# Antibody Fv design against Arabidopsis DJ1C

The target is protein DJ-1 homolog C (DJ1C) from Arabidopsis thaliana.

Target sequence: KKVLVPIGYGTEEIEAVVLVDVLRRAGADVTVASVEQKLEVEGSSGTRLLADVLISKCADQVYDLVALPGGMPGAVRLRDCEILEKIMKRQAEDKRLYGAISMAPAITLLPWGLLTRKRTTGHPAFFGKLPTFWAVKTNIQISGELTTSRGPGTSFQFALSLAEQLF

Starting Fv, numbered sequentially along each chain: VH: EVQLVQSGAEVKKPGASVKVSCKASGYTFTDYYIHWVRQAPGQGLEWIGGINPDTGYTVYRRKFQGRVTMTADTSTSTVYMELSSLRSEDTAVYYCARDYDEGMDVWGQGTLVTVSS VL: DVQVTQSPSSLSASVGDRVTITCRSSQSLVDSTGDTYLSWYLHKPGKAPQLLIYEVSNRFSGVPDRFSGSGSGTDFTLTISSLQPEDFATYYCMQYIQFPYTFGQGTKVEIK

Predicted starting complex, target first:
Amino acid sequence: KKVLVPIGYGTEEIEAVVLVDVLRRAGADVTVASVEQKLEVEGSSGTRLLADVLISKCADQVYDLVALPGGMPGAVRLRDCEILEKIMKRQAEDKRLYGAISMAPAITLLPWGLLTRKRTTGHPAFFGKLPTFWAVKTNIQISGELTTSRGPGTSFQFALSLAEQLF
Amino acid sequence: EVQLVQSGAEVKKPGASVKVSCKASGYTFTDYYIHWVRQAPGQGLEWIGGINPDTGYTVYRRKFQGRVTMTADTSTSTVYMELSSLRSEDTAVYYCARDYDEGMDVWGQGTLVTVSS
Amino acid sequence: DVQVTQSPSSLSASVGDRVTITCRSSQSLVDSTGDTYLSWYLHKPGKAPQLLIYEVSNRFSGVPDRFSGSGSGTDFTLTISSLQPEDFATYYCMQYIQFPYTFGQGTKVEIK
């Protein structure tokens, strides 16, 4: 099972690292991809993260799961990456799994139009930015192929839910 | 089995209010959205609005904004729709319907509201 | 707001006839994931509406296979391949891509 975890400047370190660690321990082939111009990116709390590849190397790959960490400005960096946007739209169109935690549902997925009629949760500070009728306050929310979660405190639950759906 | 059971018929005078209940059973109440749809005599179906029972958040069709209030009581698995400042044009059968992935798949039996002077 | 328009507004038919009802939307009902949000309902006087078809062509559980839906983008069709006595009813399309949800005007199918 192939998994993509993109990261950028200001990515939330707990959310990213927990995703990668849990999914790799579950047996997934996880690729960490930088959406920046270099492999080393600084997370939202100042931790330096080293990606496996640049996102340009992922453009033509097929993933069983693409999972987005949050963080500010991390979620914005992901949103503004055209290659990642194309990967995610193809993921959704092909009915393959995708996930977003914390700020990523509201900041990254919503502008891409990927939340139409989707029952979603997200970071409490950005809950009002989600499509308000559809948004819910659960810790983990599955809506079709999309899984969303609230933040660093739910990172393990989020990653475990994705691992369960993969295997 | 999944059911939505509505309160009984009402007769009201113009200017009054009506509150219709919709009790859900057979499924997890907060997992589905509830919408209200009406049909006036000789007319088609008209969506009024909906409620997310998990958060209490509502959306209303513009023509009803300011006159309609939808609420949910999770302890009784019941949604209410209250329509105020009633007029004769509000005479209709009012339905609640459950919504999620497959559109409005389960409907209540309907509640006739008659507004006459 | 998204408007949907049905045609015809009424028709008379006999048991066994093939019936076709069309629905046209004022804008595309396709989202960025490729899903299309058009449904069809059957409604008889004194009864609640019944879901027939969701997402253009998916038959809801328990709906007979004589009912089929098709279409794309803005133009949609409900077909009843061989009309049965219980099919005399009013049929509605509904768009549910965005609020407010809107129904077509209805198509009344009457016995000839």
């Amino acid at each position: 099972k192939k998994v993509l975890v993109p990261i950028g400047y200001g990515t939330e370190e707990i959310e990213a690292v927990v995703l990668v660690d849990v999914l790799r321990r579950a047996g997934a082939d996880v690729t960490v991809a930088s959406v920046e111009q270099k492999l080393e990116v600084e997370g939202s709390s100042g931790t330096r993260l080293l990606a496996d590849v640049l996102i340009s190397k992922c453009a033509d790959q097929v993933y069983d799961l693409v999972a987005l960490p949050g963080g500010m400005p991390g979620a914005v960096r992901l949103r503004d990456c055209e290659i990642l946007e194309k990967i995610m739209k193809r993921q959704a169109e092909d009915k393959r799994l995708y996930g977003a935690i914390s700020m990523a549902p509201a900041i990254t997925l919503l502008p891409w139009g990927l939340l139409t009629r989707k029952r979603t949760t997200g970071h409490p500070a950005f809950f009002g930015k989600l499509p308000t009728f559809w948004a819910v306050k659960t810790n983990i929310q599955i809506s079709g192929e999309l899984t969303t979660s609230r933040g660093p405190g739910t990172s393990f639950q989020f990653a475990l839910s994705l691992a369960e759906q993969l295997f | 089995e999944v059911q939505l059971v509505q309160s009984g018929a009402e007769v009201k005078k113009p200017g009054a209010s009506v509150k219709v209940s919709c009790k859900a059973s057979g499924y997890t109440f907060t997992d589905y959205y509830i919408h209200w749809v009406r049909q006036a005599p000789g007319q088609g179906l008209e969506w009024i609005g909906g409620i997310n029972p998990d958060t209490g958040y509502t959306v209303y069709r513009r023509k009803f904004q300011g006159r309609v209030t939808m609420t949910a009581d999770t302890s009784t698995s019941t949604v209410y729709m209250e329509l105020s400042s009633l007029r004769s044009e509000d005479t209709a059968v009012y339905y609640c319907a459950r919504d999620y992935d497959e559109g409005m798949d389960v409907w209540g039996q309907g509640t006739l509201v008659t507004v006459s002077s | 707001d998204v408007q949907v328009t049905q045609s015809p507004s009424s028709l008379s038919a006999s048991v066994g006839d093939r019936v076709t009802i069309t629905c046209r939307s004022s804008q595309s009902l396709v989202d960025s994931t490729g899903d299309t949000y058009l449904s069809w309902y059957l409604h008889k006087p004194g009864k609640a509406p019944q879901l027939l078809i969701y997402e253009v062509s998916n038959r809801f559980s328990g709906v007979p296979d004589r009912f089929s839906g098709s279409g794309s983008g803005t133009d949609f069709t409900l077909t009843i391949s061989s009309l049965q006595p219980e099919d005399f009813a009013t049929y509605y399309c509904m768009q549910y891509i965005q609020f407010p949800y809107t129904f077509g005007q209805g198509t009344k199918v009457e016995i000839k």

All structures and outcomes are computed predictions of the interface, and none has been checked by experiment.

## CDR-H3 and the aromatic patch

Step 1 combines heavy-chain D101S and E102Y with light-chain T33S, and predicted affinity increases. Heavy-chain D101 only grazes target R117, and neither S101 nor either residue at 102 holds a steady contact. Light-chain S33 rests against target A92, as the threonine does. Elsewhere, heavy-chain Y100 gains a hydrogen bond to target S143, while contacts with target K137 and G113 are lost. No single mutation can be credited, and all three enter the current lead.

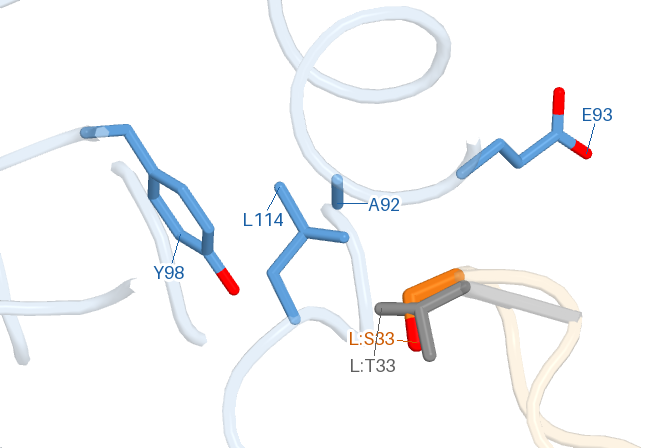
Light-chain T33S near target A92, E93, Y98 and L114, with the old side chain gray, the new one orange and target residues blue. The close-ups each come from a single predicted structure, whose polar contacts are dashed; the description keeps to bonds found in a majority of the models.

Step 2, heavy-chain D99W, is far inferior by the score. D99 forms a salt bridge with target R117, and with tryptophan there the Fv cannot be placed reliably. Losing the charge, adding a bulky ring, or both probably disrupts the site that receives the arginine.

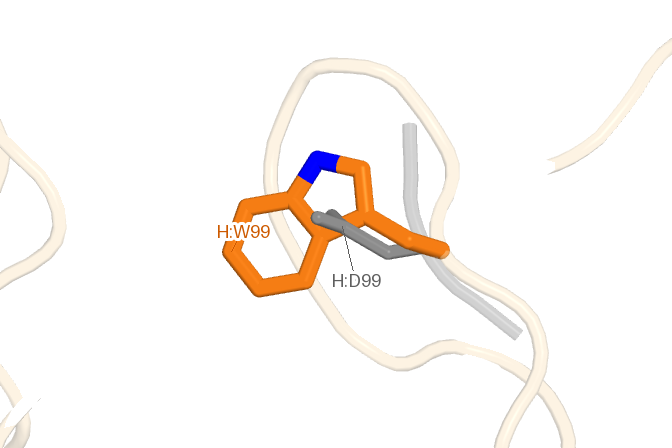
Heavy-chain D99W, with the old binder laid onto the new pose and no target residue close enough to draw.

Step 3 pairs heavy-chain Y57N with light-chain F99W, and the variant is expected to be a weaker binder. Heavy-chain N57 stays against target T132 and adds a hydrogen bond to its backbone. Light-chain W99 covers target F133 and W134, as the phenylalanine does. However, heavy-chain D54 loses its packing against target V136, and heavy-chain Y100 its bond to target S143, suggesting a shifted fit. Neither mutation is kept.

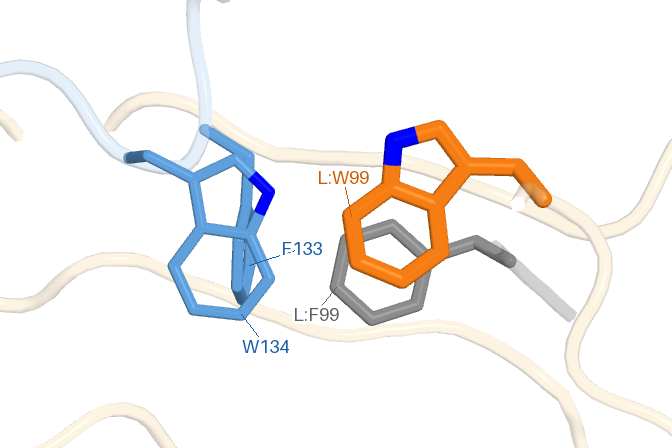
Light-chain F99W beside target F133 and W134.

Step 4 introduces heavy-chain S101P and M104F, which are together superior by the score and join the current lead. Whereas S101 has no lasting contact, P101 takes over the backbone hydrogen bond to target R117 from heavy-chain Y100. Position 104 engages the target neither before nor after. Proline may stiffen the loop and phenylalanine may support it internally, but their effects are not separated.

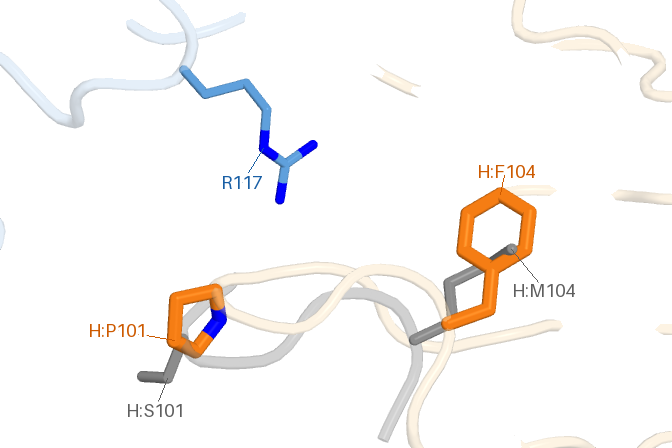
Heavy-chain S101P and M104F, shown with target R117.

## CDR-H2 and the light-chain loops

Step 5 makes heavy-chain I34M and V59I with light-chain S33T, and predicted affinity is essentially unchanged. Heavy-chain position 34 has no steady contact either way, and I59 meets target F133 just as valine does. The extra methyl group of light-chain T33 comes with packing against target L114 as well as A92, but light-chain S32 loses its bond to the target W112 backbone. The current lead stands.

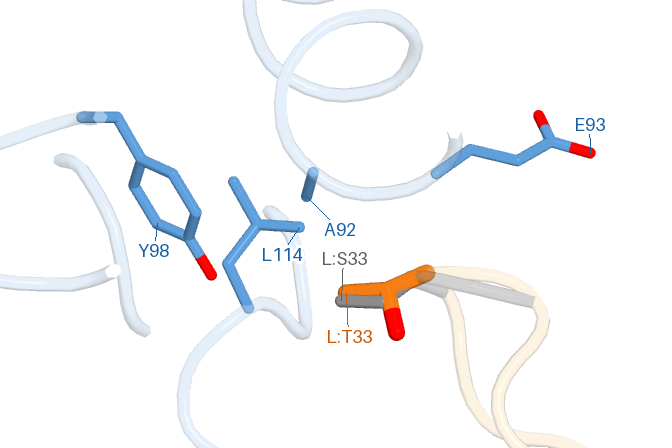
Light-chain S33T among target A92, E93, Y98 and L114.

In step 6, heavy-chain D54Y comes with light-chain D31N and F99D, and predicted affinity decreases sharply. In the current lead, heavy-chain D54 touches target V136 and hydrogen bonds to the K137 backbone. Light-chain D31 lies against target T116, and light-chain F99 against target F133 and W134. The variant has no trustworthy predicted arrangement. A carboxylate facing two aromatic rings is a plausible cause, though any of the three mutations could contribute.

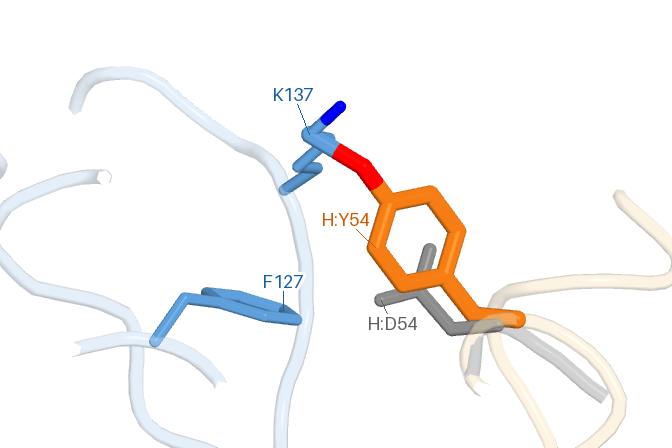
Heavy-chain D54Y near target F127 and K137, with the old binder laid onto the new pose.

Step 7 tries heavy-chain V59I and light-chain S33T alone, and is level with the current lead by the score. Heavy-chain I59 keeps the contact with target F133, and light-chain T33 again adds target L114. Heavy-chain D31 and T55 pick up contacts with target R119 and K137, respectively, to no evident benefit. The pair is not kept, and comparison with step 5 suggests that heavy-chain I34M is neutral.

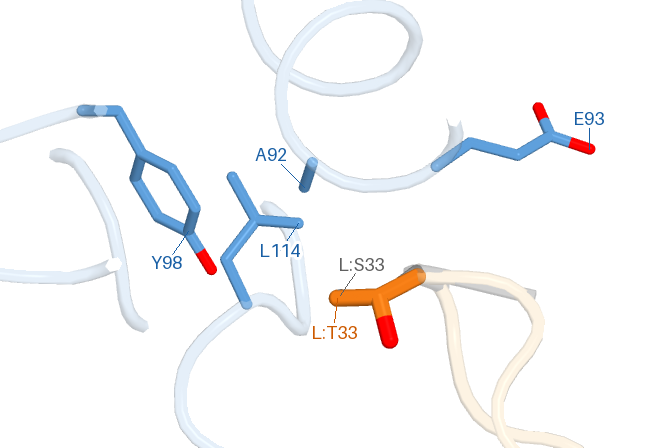
Light-chain S33T, shown with target A92, E93, Y98 and L114.

Step 8 combines heavy-chain Y57N with light-chain S32N, and the variant is expected to bind about as well as the current lead, which stays. The smaller heavy-chain N57 retains target T132 but gives up F133. Light-chain N32 reproduces the serine's bond to the target W112 backbone and its packing against G113, while light-chain S33 slips away from target A92.

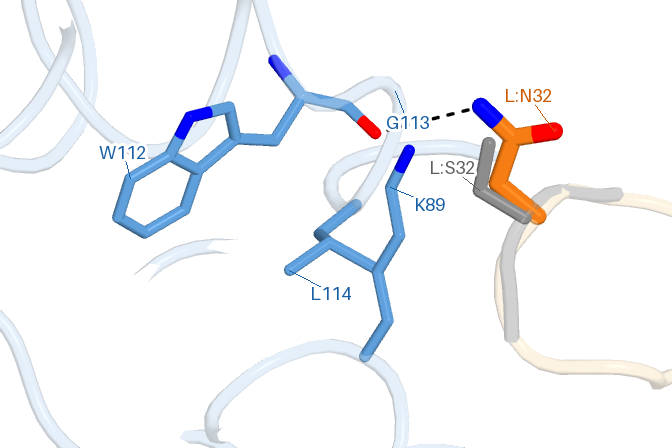
Light-chain S32N beside target K89, W112, G113 and L114.

Step 9, heavy-chain Y57N with light-chain S33T, leaves predicted affinity about the same and is not carried forward. Heavy-chain N57 trades contact with target F133 for a hydrogen bond to the T132 backbone, and light-chain T33 touches only target A92. Heavy-chain D31 swaps its salt bridge with target R119 for a backbone bond, and the light-chain bond to target W112 is lost. With Y57N tolerated twice, light-chain F99W seems the likelier liability in step 3, although the background differs.

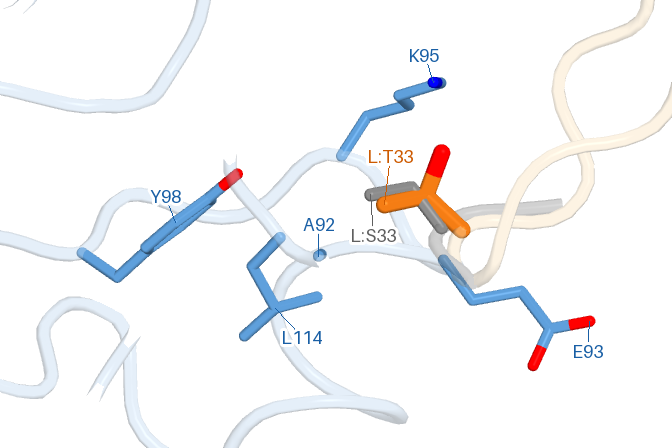
Light-chain S33T near target A92, E93, K95, Y98 and L114.

Step 10 brings together heavy-chain Y57N and V106Y with light-chain S32N and S33T. It is slightly superior by the score and becomes the current lead. Heavy-chain N57 again exchanges target F133 for the T132 backbone bond. Light-chain N32 and T33 preserve the serines' contacts and extend to target K89 and L114, respectively. This broader packing may explain the small gain. Heavy-chain Y106, like the valine, has no steady target contact, but an indirect contribution remains possible.

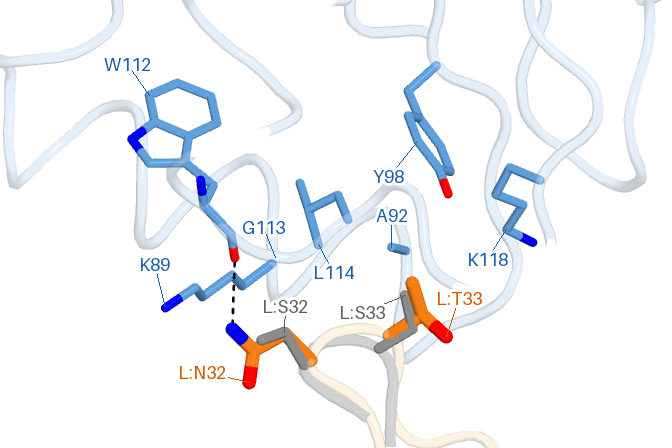
Light-chain S32N and S33T, with target residues including K89, A92, W112, G113 and L114.

## The heavy-chain loops and CDR-L1 around target R117 and R119

Step 11 makes heavy-chain V59I and Y102E, with no clear change in predicted affinity. Isoleucine again substitutes for valine against target F133. Heavy-chain Y102 only brushes target R117 and E102 makes no stable contact, so there seems to be little to lose. The current lead is retained.

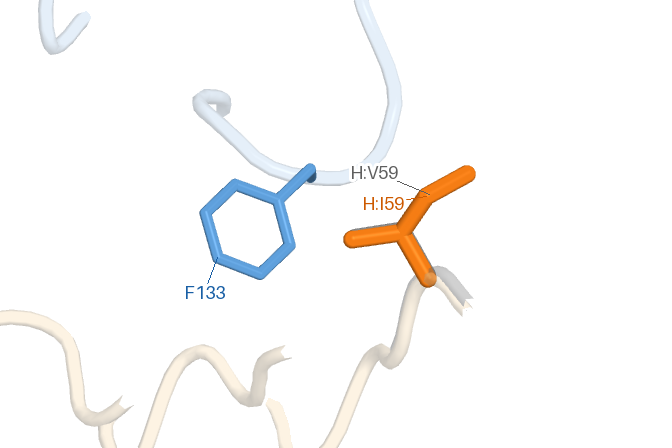
Heavy-chain V59I next to target F133.

With heavy-chain P101T and Y102E in step 12, predicted affinity decreases. Neither new residue holds onto the target, and the backbone bond to target R117 returns from position 101 to heavy-chain Y100. That tyrosine loses its bond to target S143, and heavy-chain D31 loses its salt bridge with target R119. Since Y102E is tolerated in step 11, removal of the proline is the more likely cause.

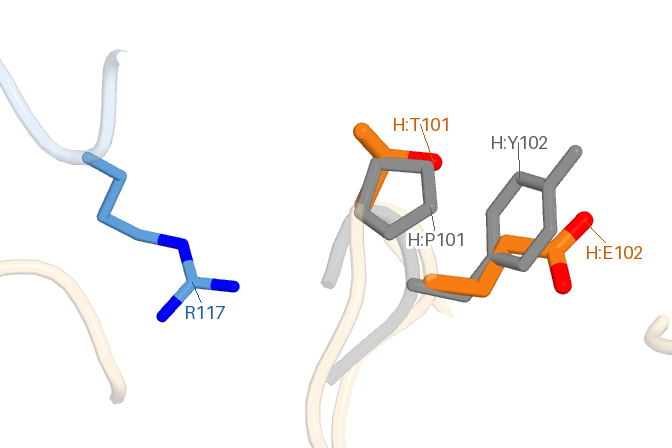
Heavy-chain P101T and Y102E, shown with target R117.

Step 13 combines heavy-chain N52F with light-chain D31H and D35E, and the variant is expected to be a much weaker binder. Heavy-chain N52 hydrogen bonds to the backbone of target F133 and A135, which a phenyl side chain cannot do. The light-chain mutations alter the residue against target T116 and lengthen the acid paired with target K95. The variant's placement is too uncertain to show which change matters most.

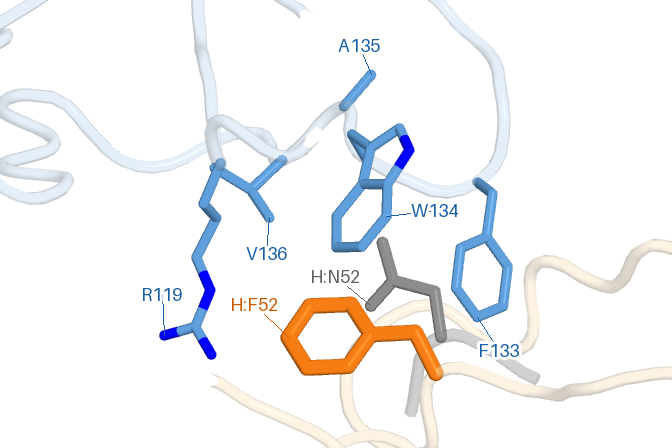
Heavy-chain N52F among target R119, F133, W134, A135 and V136.

Step 14, heavy-chain T30D and Y102E, is comparable by the score and is not adopted. Heavy-chain position 30 bonds to target R119 through its backbone both before and after, which probably explains why the side chain can change. E102 again gives up only a marginal touch on target R117.

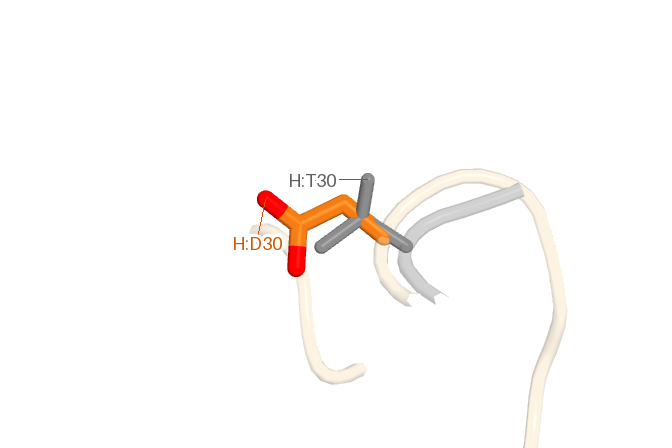
Heavy-chain T30D, with no target residue near enough to draw.

Step 15 makes heavy-chain P101Y and Y102E with light-chain N32S, and is inferior by the score. Heavy-chain Y101 lies against target S143 and hydrogen bonds to it and to the G144 backbone. Meanwhile, heavy-chain Y100 loses its own bond to target S143 and takes back the one to R117. Heavy-chain E102 stays unengaged, and light-chain S32 no longer reaches target K89. As in step 12, the result suggests that the loop shape set by proline matters, though the accompanying mutations may share the cost.

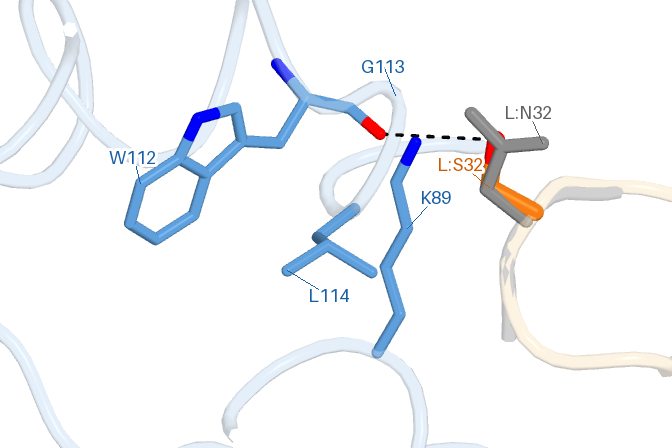
Light-chain N32S near target K89, W112, G113 and L114.

## The whole interface

The best design is that of step 10, which is far superior to the start by the score and has a confidently predicted interface. It carries heavy-chain Y57N, D101P, E102Y, M104F and V106Y with light-chain S32N. Light-chain position 33 is back to threonine.

Final Fv: VH: EVQLVQSGAEVKKPGASVKVSCKASGYTFTDYYIHWVRQAPGQGLEWIGGINPDTGNTVYRRKFQGRVTMTADTSTSTVYMELSSLRSEDTAVYYCARDYPYGFDYWGQGTLVTVSS VL: DVQVTQSPSSLSASVGDRVTITCRSSQSLVDNTGDTYLSWYLHKPGKAPQLLIYEVSNRFSGVPDRFSGSGSGTDFTLTISSLQPEDFATYYCMQYIQFPYTFGQGTKVEIK

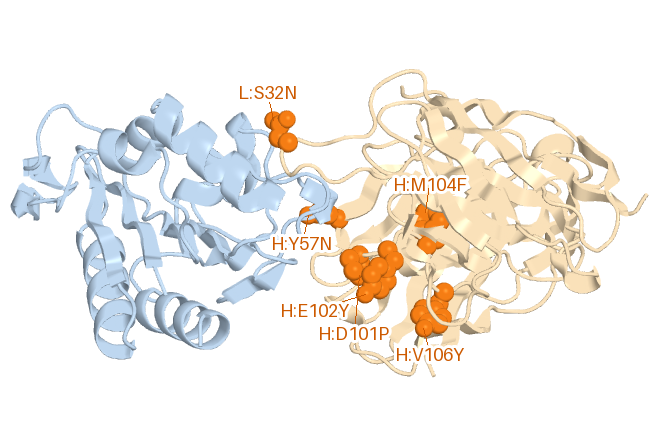
The final complex, with the target pale blue, the binder pale orange and side chains that differ from the start as orange spheres.

The predictions favor a binder that surrounds target R117 with an acid at heavy-chain 99 and tyrosines at light-chain 37, 96 and 101. At heavy-chain 101 they favor proline, whose backbone bonds to the same arginine, over serine, threonine or tyrosine. Aspartates at heavy-chain 31 and light-chain 35 pair with target R119 and K95, and heavy-chain Y100 spans target R119 and S143.

Target F133 and W134 appear to want aromatic partners, supplied by heavy-chain Y33 and light-chain F99. The nearby target backbone suits compact hydrogen-bonding residues at heavy-chain 52 and 54, and small polar residues fit light-chain 32 and 33. Heavy-chain 30, 34, 59 and 102 seem to tolerate the alternatives tried.

The clearest thing to avoid is tryptophan in place of heavy-chain D99. On the evidence of combined mutations only, the predictions also disfavor large rings at heavy-chain 52 or 54, replacing light-chain F99, and disturbing light-chain D31 and D35.